User: The target is a DUF302 domain-containing protein from Campylobacter jejuni, and the binder is a 71-residue minibinder.

Target sequence: MKKILVLLFMCFSSLFANDDFIYEKSKYNFNELIKRVEQELKDRNLTIFAKFNHYQNALDVNLTLKSNTVIVFGNPIVGTYLMQENPMIGIELPLKILIWQDQNNETFIGYVSLKSKIQKYHIKNTVLVDKIDSLMKDIINISKK

Starting binder sequence: SSGDDEEDEELLRMAVQAAFVISQNPDEEKADRDFMEIYRALRAQGKYRVARRARQFFEQMKRARRARRRQ

Structure prediction before any mutation:
Amino acid sequence: MKKILVLLFMCFSSLFANDDFIYEKSKYNFNELIKRVEQELKDRNLTIFAKFNHYQNALDVNLTLKSNTVIVFGNPIVGTYLMQENPMIGIELPLKILIWQDQNNETFIGYVSLKSKIQKYHIKNTVLVDKIDSLMKDIINISKK
Amino acid sequence: SSGDDEEDEELLRMAVQAAFVISQNPDEEKADRDFMEIYRALRAQGKYRVARRARQFFEQMKRARRARRRQ
Repeated sequence: MKKILVLLFMCFSSLFANDDFIYEKSKYNFNELIKRVEQELKDRNLTIFAKFNHYQNALDVNLTLKSNTVIVFGNPIVGTYLMQENPMIGIELPLKILIWQDQNNETFIGYVSLKSKIQKYHIKNTVLVDKIDSLMKDIINISKK
Repeated sequence: SSGDDEEDEELLRMAVQAAFVISQNPDEEKADRDFMEIYRALRAQGKYRVARRARQFFEQMKRARRARRRQ
């Protein structure tokens, strides 16, 4: 009885308590961090597909927002590896990094981990996903260098 | 056997995909350490040919990365 209850609790906790968003505070200001991230992506042979400047978009409609930019990037080879396993994972791609300022004008950088998508999309190559996540972590760590 | 060959090709595919991502890291010491984890895991399973072929691919990708930097 207790063993069965513990197993059920652990299963439900895993399903509902998964926090995928990983972030760090930057020692660089917003504009400098953008430039450093773009260079790091280039050095890693990663293509920037788009940038969504949410601050500017808000300004264009006369609304106020602290700096908030999504950098959309990837490598078509890596994306293809994942979509070959399950085409539905294509909705999670390309990879994205968020850079933003809080109310105190401190700059942060973060991403949504791909590890939670292994089970959702039945990805067999978990080592590949782990290395993509390690790459994402290494990229945001430049905020502390 | 045919079953073992299919398992080896699947493991090779998986290792090569991970090795490609690892090889793009400009920190070559970290890249080497990360790849060696895969290499040792394959050898520990007795997959010596798969490990060797994955390593050959990893080294090729590192050479290709170095060539792009010089352009």

What is the site like?

Expert: It is largely helical, with adjoining loops. The binder's first helix lies against the target's Ile77, Val78, Tyr81, Val127 and Leu128. Polar target residues also take part, including Asp43, Arg44, Asn45, Asn125, Lys131 and Asp138. The structures and binding effects described here, however plausible, are computed predictions and not measurements.

User: The binder's Arg65, in helix 3, hydrogen-bonds to the backbone of target Asp43. Is complex formation favoured or disfavoured by p.Arg65Ala?

Expert: Strongly favoured, in the prediction. Ala65 only grazes target Asn45, while binder Arg69 now rests against Asp43. The long arginine may have cost more to hold in place than its hydrogen bond repaid. This mutant becomes the parent sequence.

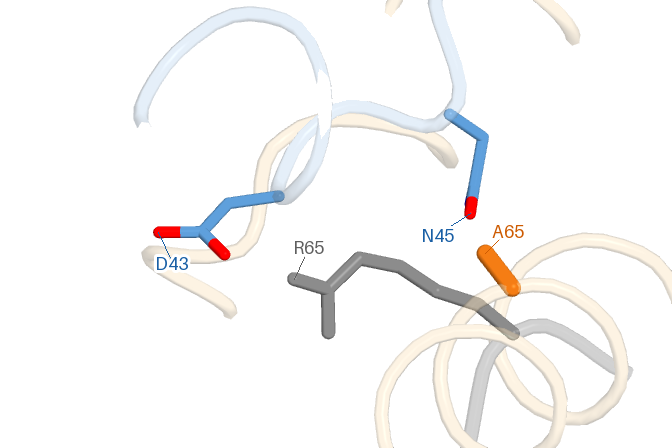
Close-up of p.Arg65Ala, with the old side chain gray, the new one orange and target Asp43 and Asn45 blue. Each close-up shows one of several predicted models, with close polar atoms joined by dashes; some don't hold up in repeat predictions, and the text doesn't count them.

User: Pro26, in a binder loop, lies against target Arg44, and binder Arg69 against Asp43. Is the p.Pro26Trp + p.Arg69His mutant a poorer binder than the parent sequence?

Expert: Yes, it is predicted to be far poorer. No reliable pose emerges, so there are no contacts to interpret, and neither mutation can be blamed alone.

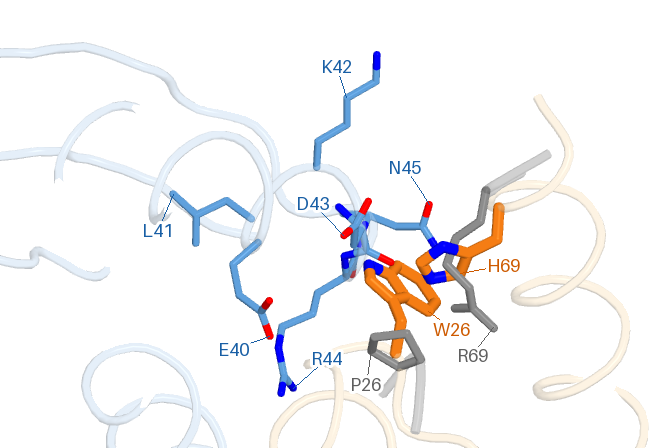
The p.Pro26Trp + p.Arg69His mutant laid onto the parent pose, near target residues Glu40 to Asn45.

User: Ile22, in the binder's first helix, touches target Lys131. Is p.Ile22His likely to harm binding?

Expert: Yes, it is expected to be very harmful. The mutant cannot be placed with confidence. Perhaps a polar ring is a poor substitute for isoleucine against the hydrocarbon stem of the lysine.

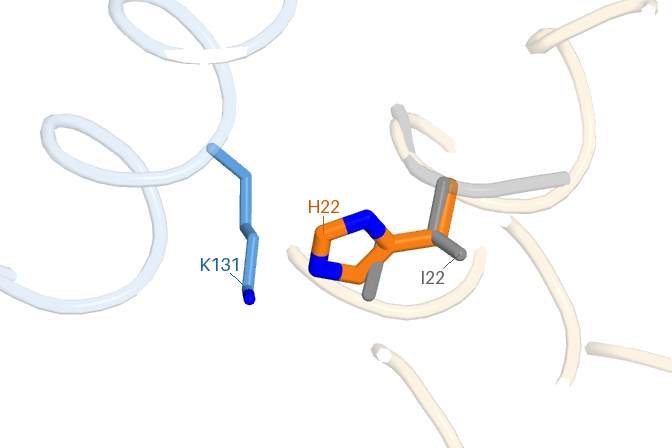
The p.Ile22His mutant laid onto the parent pose, beside target Lys131.

User: Gln24, late in that helix, hydrogen-bonds to target Asn45. What does p.Gln24Val do to affinity?

Expert: It raises the predicted affinity. Val24 trades the hydrogen bond for packing against target Arg44, which suggests that nonpolar contact is worth more here. The mutation joins Ala65 in the parent sequence.

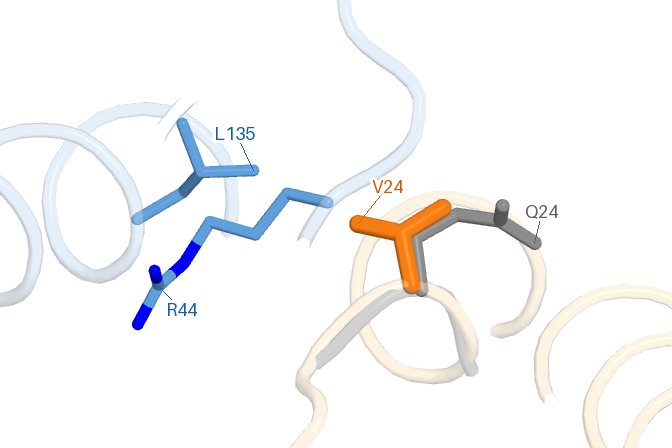
The p.Gln24Val mutation with target Arg44 and Leu135, the old binder laid onto the new pose.

User: In binder helix 3, Arg68 contacts target Asn45 and Arg69 contacts target Asp43. Is p.Arg68Gly + p.Arg69Val a stronger or weaker binder than the parent sequence?

Expert: Much weaker, as modelled. Neither new residue keeps a lasting contact with the target. Glycine and valine also suit helices poorly, so the helix end may fray, though their separate effects are unknown.

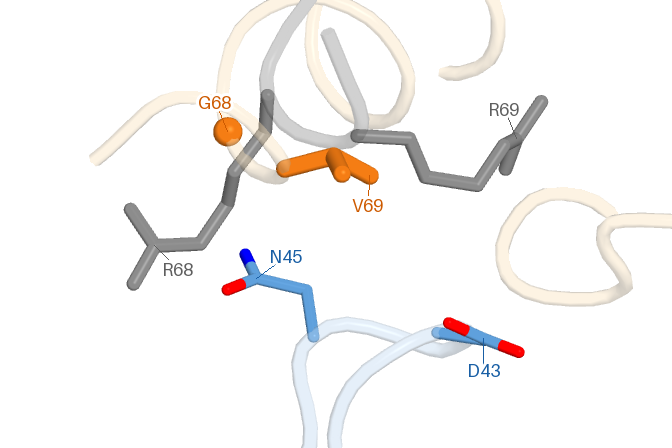
The p.Arg68Gly + p.Arg69Val mutations with target Asp43 and Asn45.

User: In the computational model, does p.Pro26Ala, replacing the proline that meets target Arg44, tighten or loosen the complex?

Expert: It loosens the modelled complex greatly. Ala26 hardly reaches Arg44, and new hydrogen bonds from binder Asn25 and Lys30 to target Asp138 and Ser134, respectively, do not compensate. Proline's ring restricts the backbone and probably holds the loop in a useful shape.

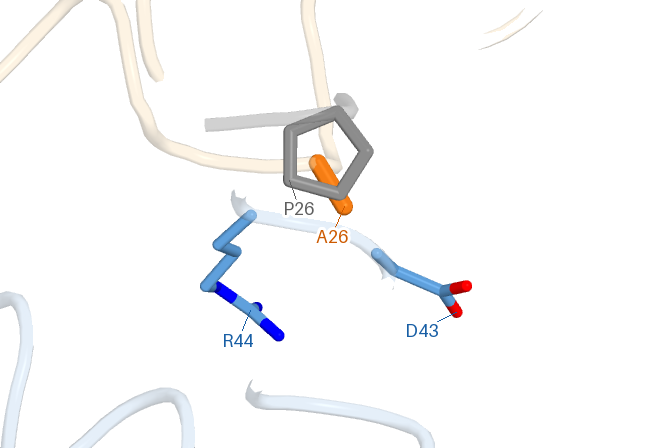
The p.Pro26Ala mutation with target Asp43 and Arg44.

User: Glu10, in binder helix 1, has no stable contact with the target. Is complex formation favoured or disfavoured by p.Glu10Ser?

Expert: Disfavoured, by prediction. Ser10 has no stable contact either, and binder Asn25 gains a hydrogen bond to target Asp138, so the contacts do not explain the loss. Serine may make the helix less stable.

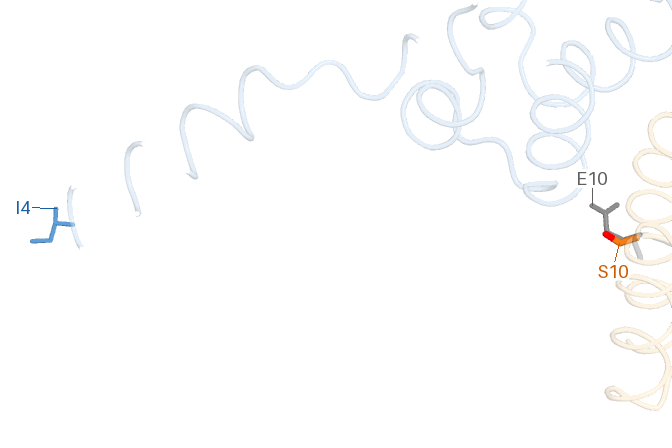
The p.Glu10Ser mutation with target Ile4.

User: Binder Arg68 leans on target Asn45. Is the p.Arg68Ala mutant a poorer binder than the parent sequence?

Expert: No, it is predicted to be equivalent. Ala68 just brushes Asn45, so the arginine's packing seems dispensable, at least with a helix-friendly replacement. The parent sequence keeps Arg68.

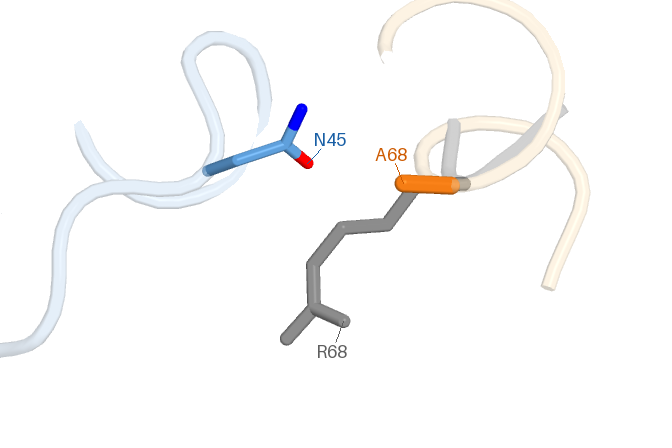
The p.Arg68Ala mutation beside target Asn45.

User: Binder Val24 sits against target Arg44, while Phe57, in binder helix 3, makes no persistent target contact. Is p.Val24Met + p.Phe57Gln likely to be harmful?

Expert: No, it is predicted to be beneficial. Met24 reaches target Leu46, Asn75 and Leu135, while Gln57 stays out of the interface. A flexible, nonpolar chain meeting the leucines is a plausible cause, but the two mutations are not separated. Both enter the parent sequence.

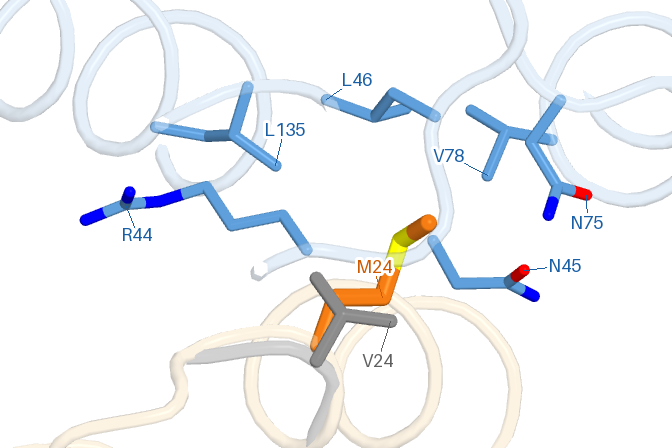
The p.Val24Met mutation with target Arg44, Leu46, Asn75 and Leu135.

User: Binder Arg69 now only skims target Asp43. What does p.Arg69Lys do to affinity?

Expert: Nothing meaningful; computed affinity holds steady. Lys69 keeps the positive charge but has no regular target contact, suggesting that so faint a touch matters little. Arg69 stays.

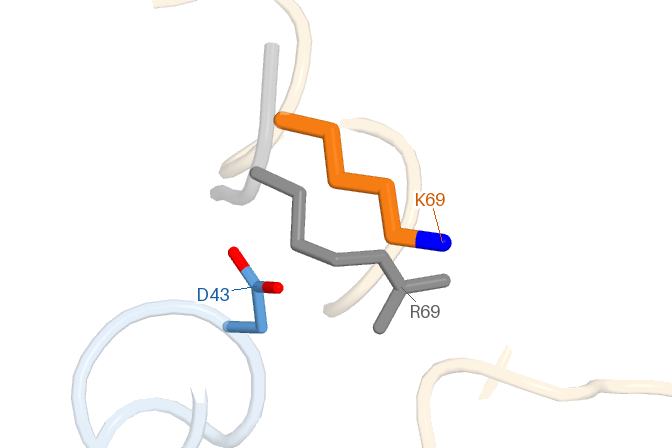
The p.Arg69Lys mutation beside target Asp43.

User: Met14, in binder helix 1, packs against target Asn125 and hydrogen-bonds to it through the backbone. Is p.Met14Gln a stronger or weaker binder than the parent sequence?

Expert: Neither; it is predicted to be about on par. Gln14 keeps both interactions, presumably because a backbone hydrogen bond needs no particular side chain. Met14 is retained.

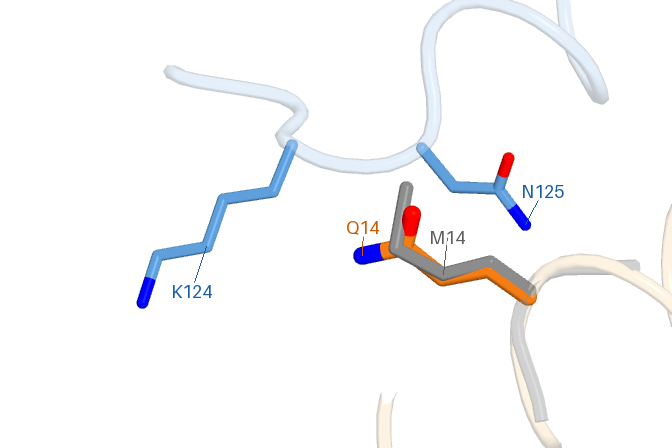
The p.Met14Gln mutation with target Lys124 and Asn125.

User: One helical turn along, binder Gln17 touches target Tyr81 and Leu128 and hydrogen-bonds to Asn125. Does p.Gln17Phe tighten or loosen the modelled complex?

Expert: It loosens it severely, leaving no trustworthy predicted pose. Phenylalanine cannot supply glutamine's side-chain hydrogen bond, and its ring may be too bulky for the space.

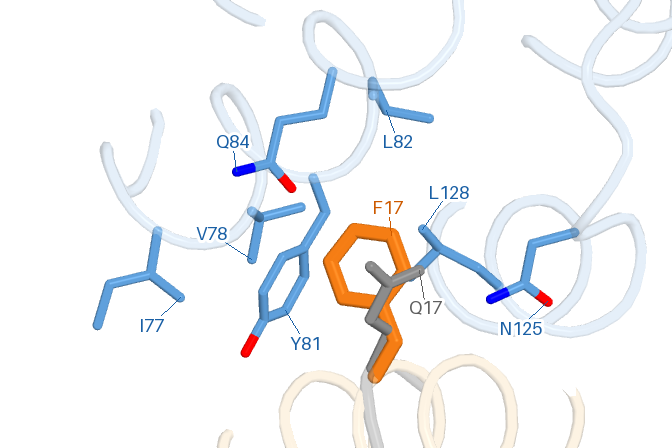
The p.Gln17Phe mutant laid onto the parent pose, among target Tyr81, Gln84, Asn125 and Leu128.

User: Binder Pro26 still rests on target Arg44. Is complex formation favoured or disfavoured by p.Pro26Glu?

Expert: Heavily disfavoured in the prediction, with no dependable pose. Glutamate could in principle pair with arginine, but alanine also fares badly here, which points to a need for proline's shape.

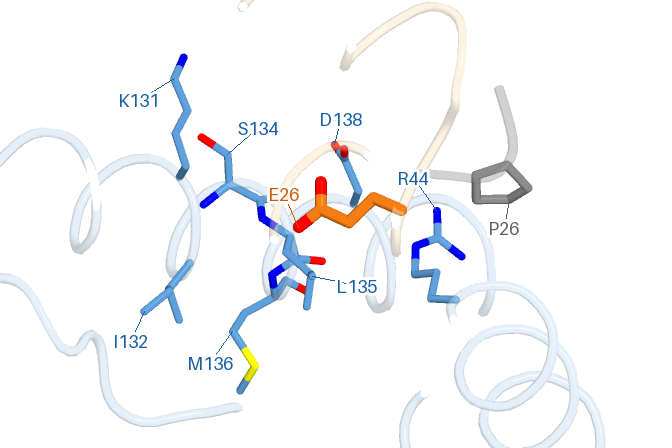
The p.Pro26Glu mutant laid onto the parent pose, with target Arg44, Lys131, Leu135 and Asp138.

User: Binder Met24 nestles against target Leu46, Asn75 and Leu135. Is the p.Met24Gln mutant a poorer binder than the parent sequence?

Expert: Yes, poorer as computed. Gln24 makes only glancing contact with target Asp43, Arg44 and Asn45. Binder Pro26 picks up target Asp43, but binder Val21 loses target Leu135. Glutamine is similar to methionine in length, so nonpolar character seems to be what counts.

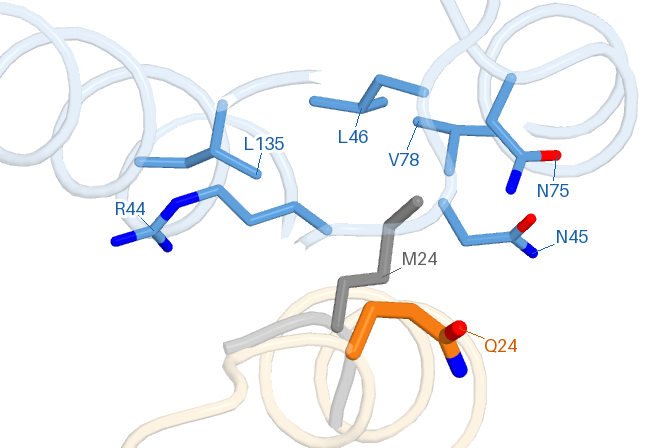
The p.Met24Gln mutation with target Asn45, Leu46, Asn75 and Leu135.

User: Is p.Met14Asn, at the binder residue that packs against and backbone-bonds to target Asn125, likely to be harmful?

Expert: No, it is expected to be neutral. Asn14 preserves both interactions, as glutamine does, which supports the idea that the backbone matters most here. The parent sequence is unchanged.

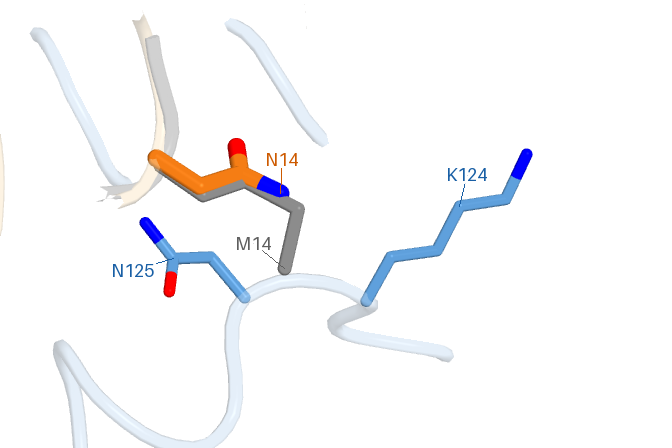
The p.Met14Asn mutation with target Lys124 and Asn125.

User: Ala18, in binder helix 1, faces and touches target Val127. What does p.Ala18Tyr do to affinity?

Expert: It lowers predicted affinity sharply. Tyr18 contacts target Asn125, Val127 and Leu128 and hydrogen-bonds to Asn125. However, binder Met14 loses both its interactions with Asn125, and binder Val21 loses target Leu135. The large ring probably makes its own contacts by displacing its neighbours.

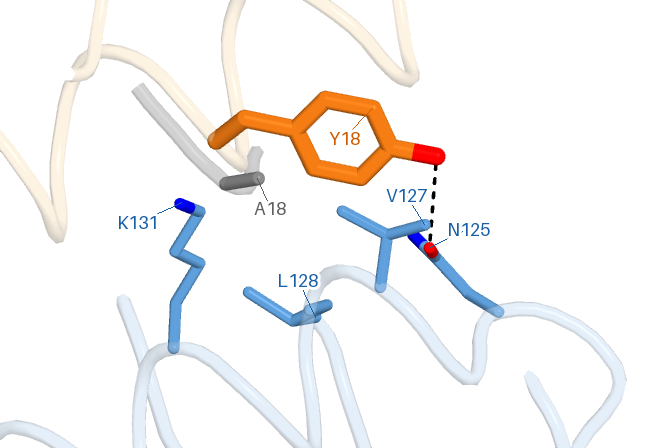
The p.Ala18Tyr mutation with target Asn125, Val127, Leu128 and Lys131.

User: Val21, in the same binder helix, sits among target Val78, Lys131, Ile132 and Leu135. Is p.Val21Leu a stronger or weaker binder than the parent sequence?

Expert: Weaker, by prediction. Leu21 exchanges target Val78 for Leu128, which binder Gln17 no longer touches, and binder Pro26 gains target Asp43. Leucine is nonpolar too, so its extra length probably upsets a close fit.

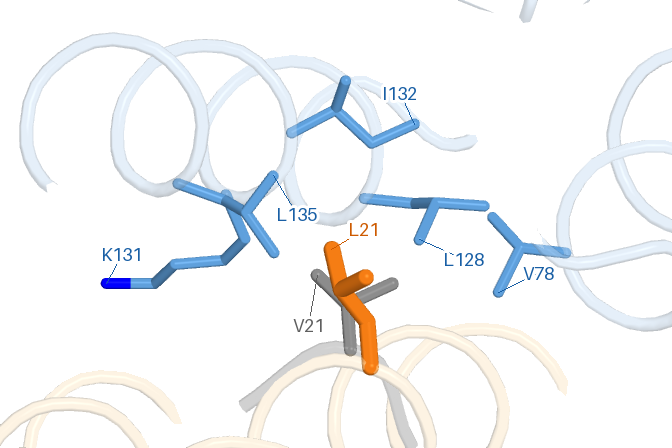
The p.Val21Leu mutation with target Val78, Leu128, Lys131, Ile132 and Leu135.

User: With binder Val21 in that cluster and binder Arg68 against target Asn45, does p.Val21Leu + p.Arg68Ala tighten or loosen the modelled complex?

Expert: It loosens the modelled complex. Leu21 touches target Val78, Leu128, Lys131 and Ile132 but not Leu135, and Ala68 has no sustained contact. Binder Met24 and Pro26 gain target Asn45 and Asp43, respectively, while binder Gln17 again loses Leu128. Given the single mutants, leucine is the likelier cause.

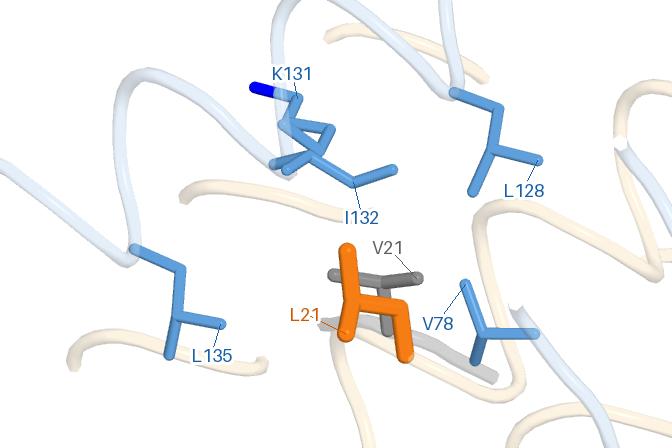
The p.Val21Leu mutation in the double mutant, with target Val78, Leu128, Lys131, Ile132 and Leu135.

User: Which design ranks best overall?

Expert: The one carrying p.Gln24Met + p.Phe57Gln + p.Arg65Ala relative to the start. It is predicted to bind far better than the starting design, and its interface is modelled with confidence.

Final binder sequence: SSGDDEEDEELLRMAVQAAFVISMNPDEEKADRDFMEIYRALRAQGKYRVARRARQQFEQMKRAARARRRQ

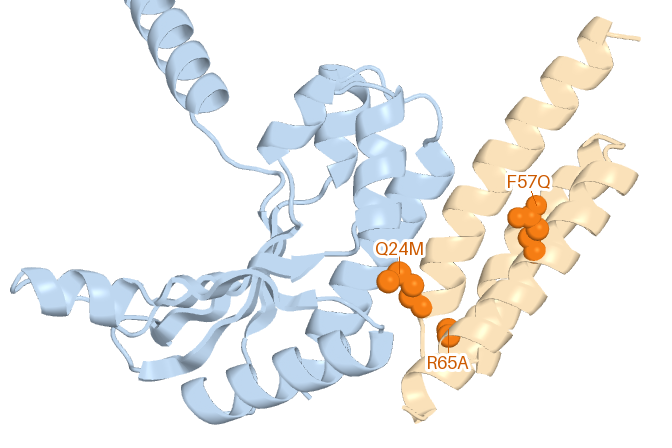
The whole final complex, with the target pale blue, the binder pale orange and the side chains that differ from the start as orange spheres.

User: What does this target want from a binder?

Expert: The predictions favour a closely fitted first helix on the binder: hydrogen-bonding Gln17, small Ala18, compact Val21, nonpolar Ile22 and a nonpolar residue at 24, where methionine reaches target Leu46 and Leu135. They also favour proline at 26 and alanine over arginine at 65.

Binder Phe20 covers target Asn75, Ile77, Val78 and Tyr81, binder Ile38 meets target Val127, and binder Lys30 and Glu37 form salt bridges with target Asp138 and Lys131, although no mutant tests these. The binder tolerates glutamine or asparagine at 14, alanine at 68 and lysine at 69.

The predictions argue against aromatic rings at 17, 18 or 22, leucine at 21, glutamine at 24, serine at 10, replacing Pro26, and pairing glycine at 68 with valine at 69. Added contacts appear to be of little use when they disturb those already in place.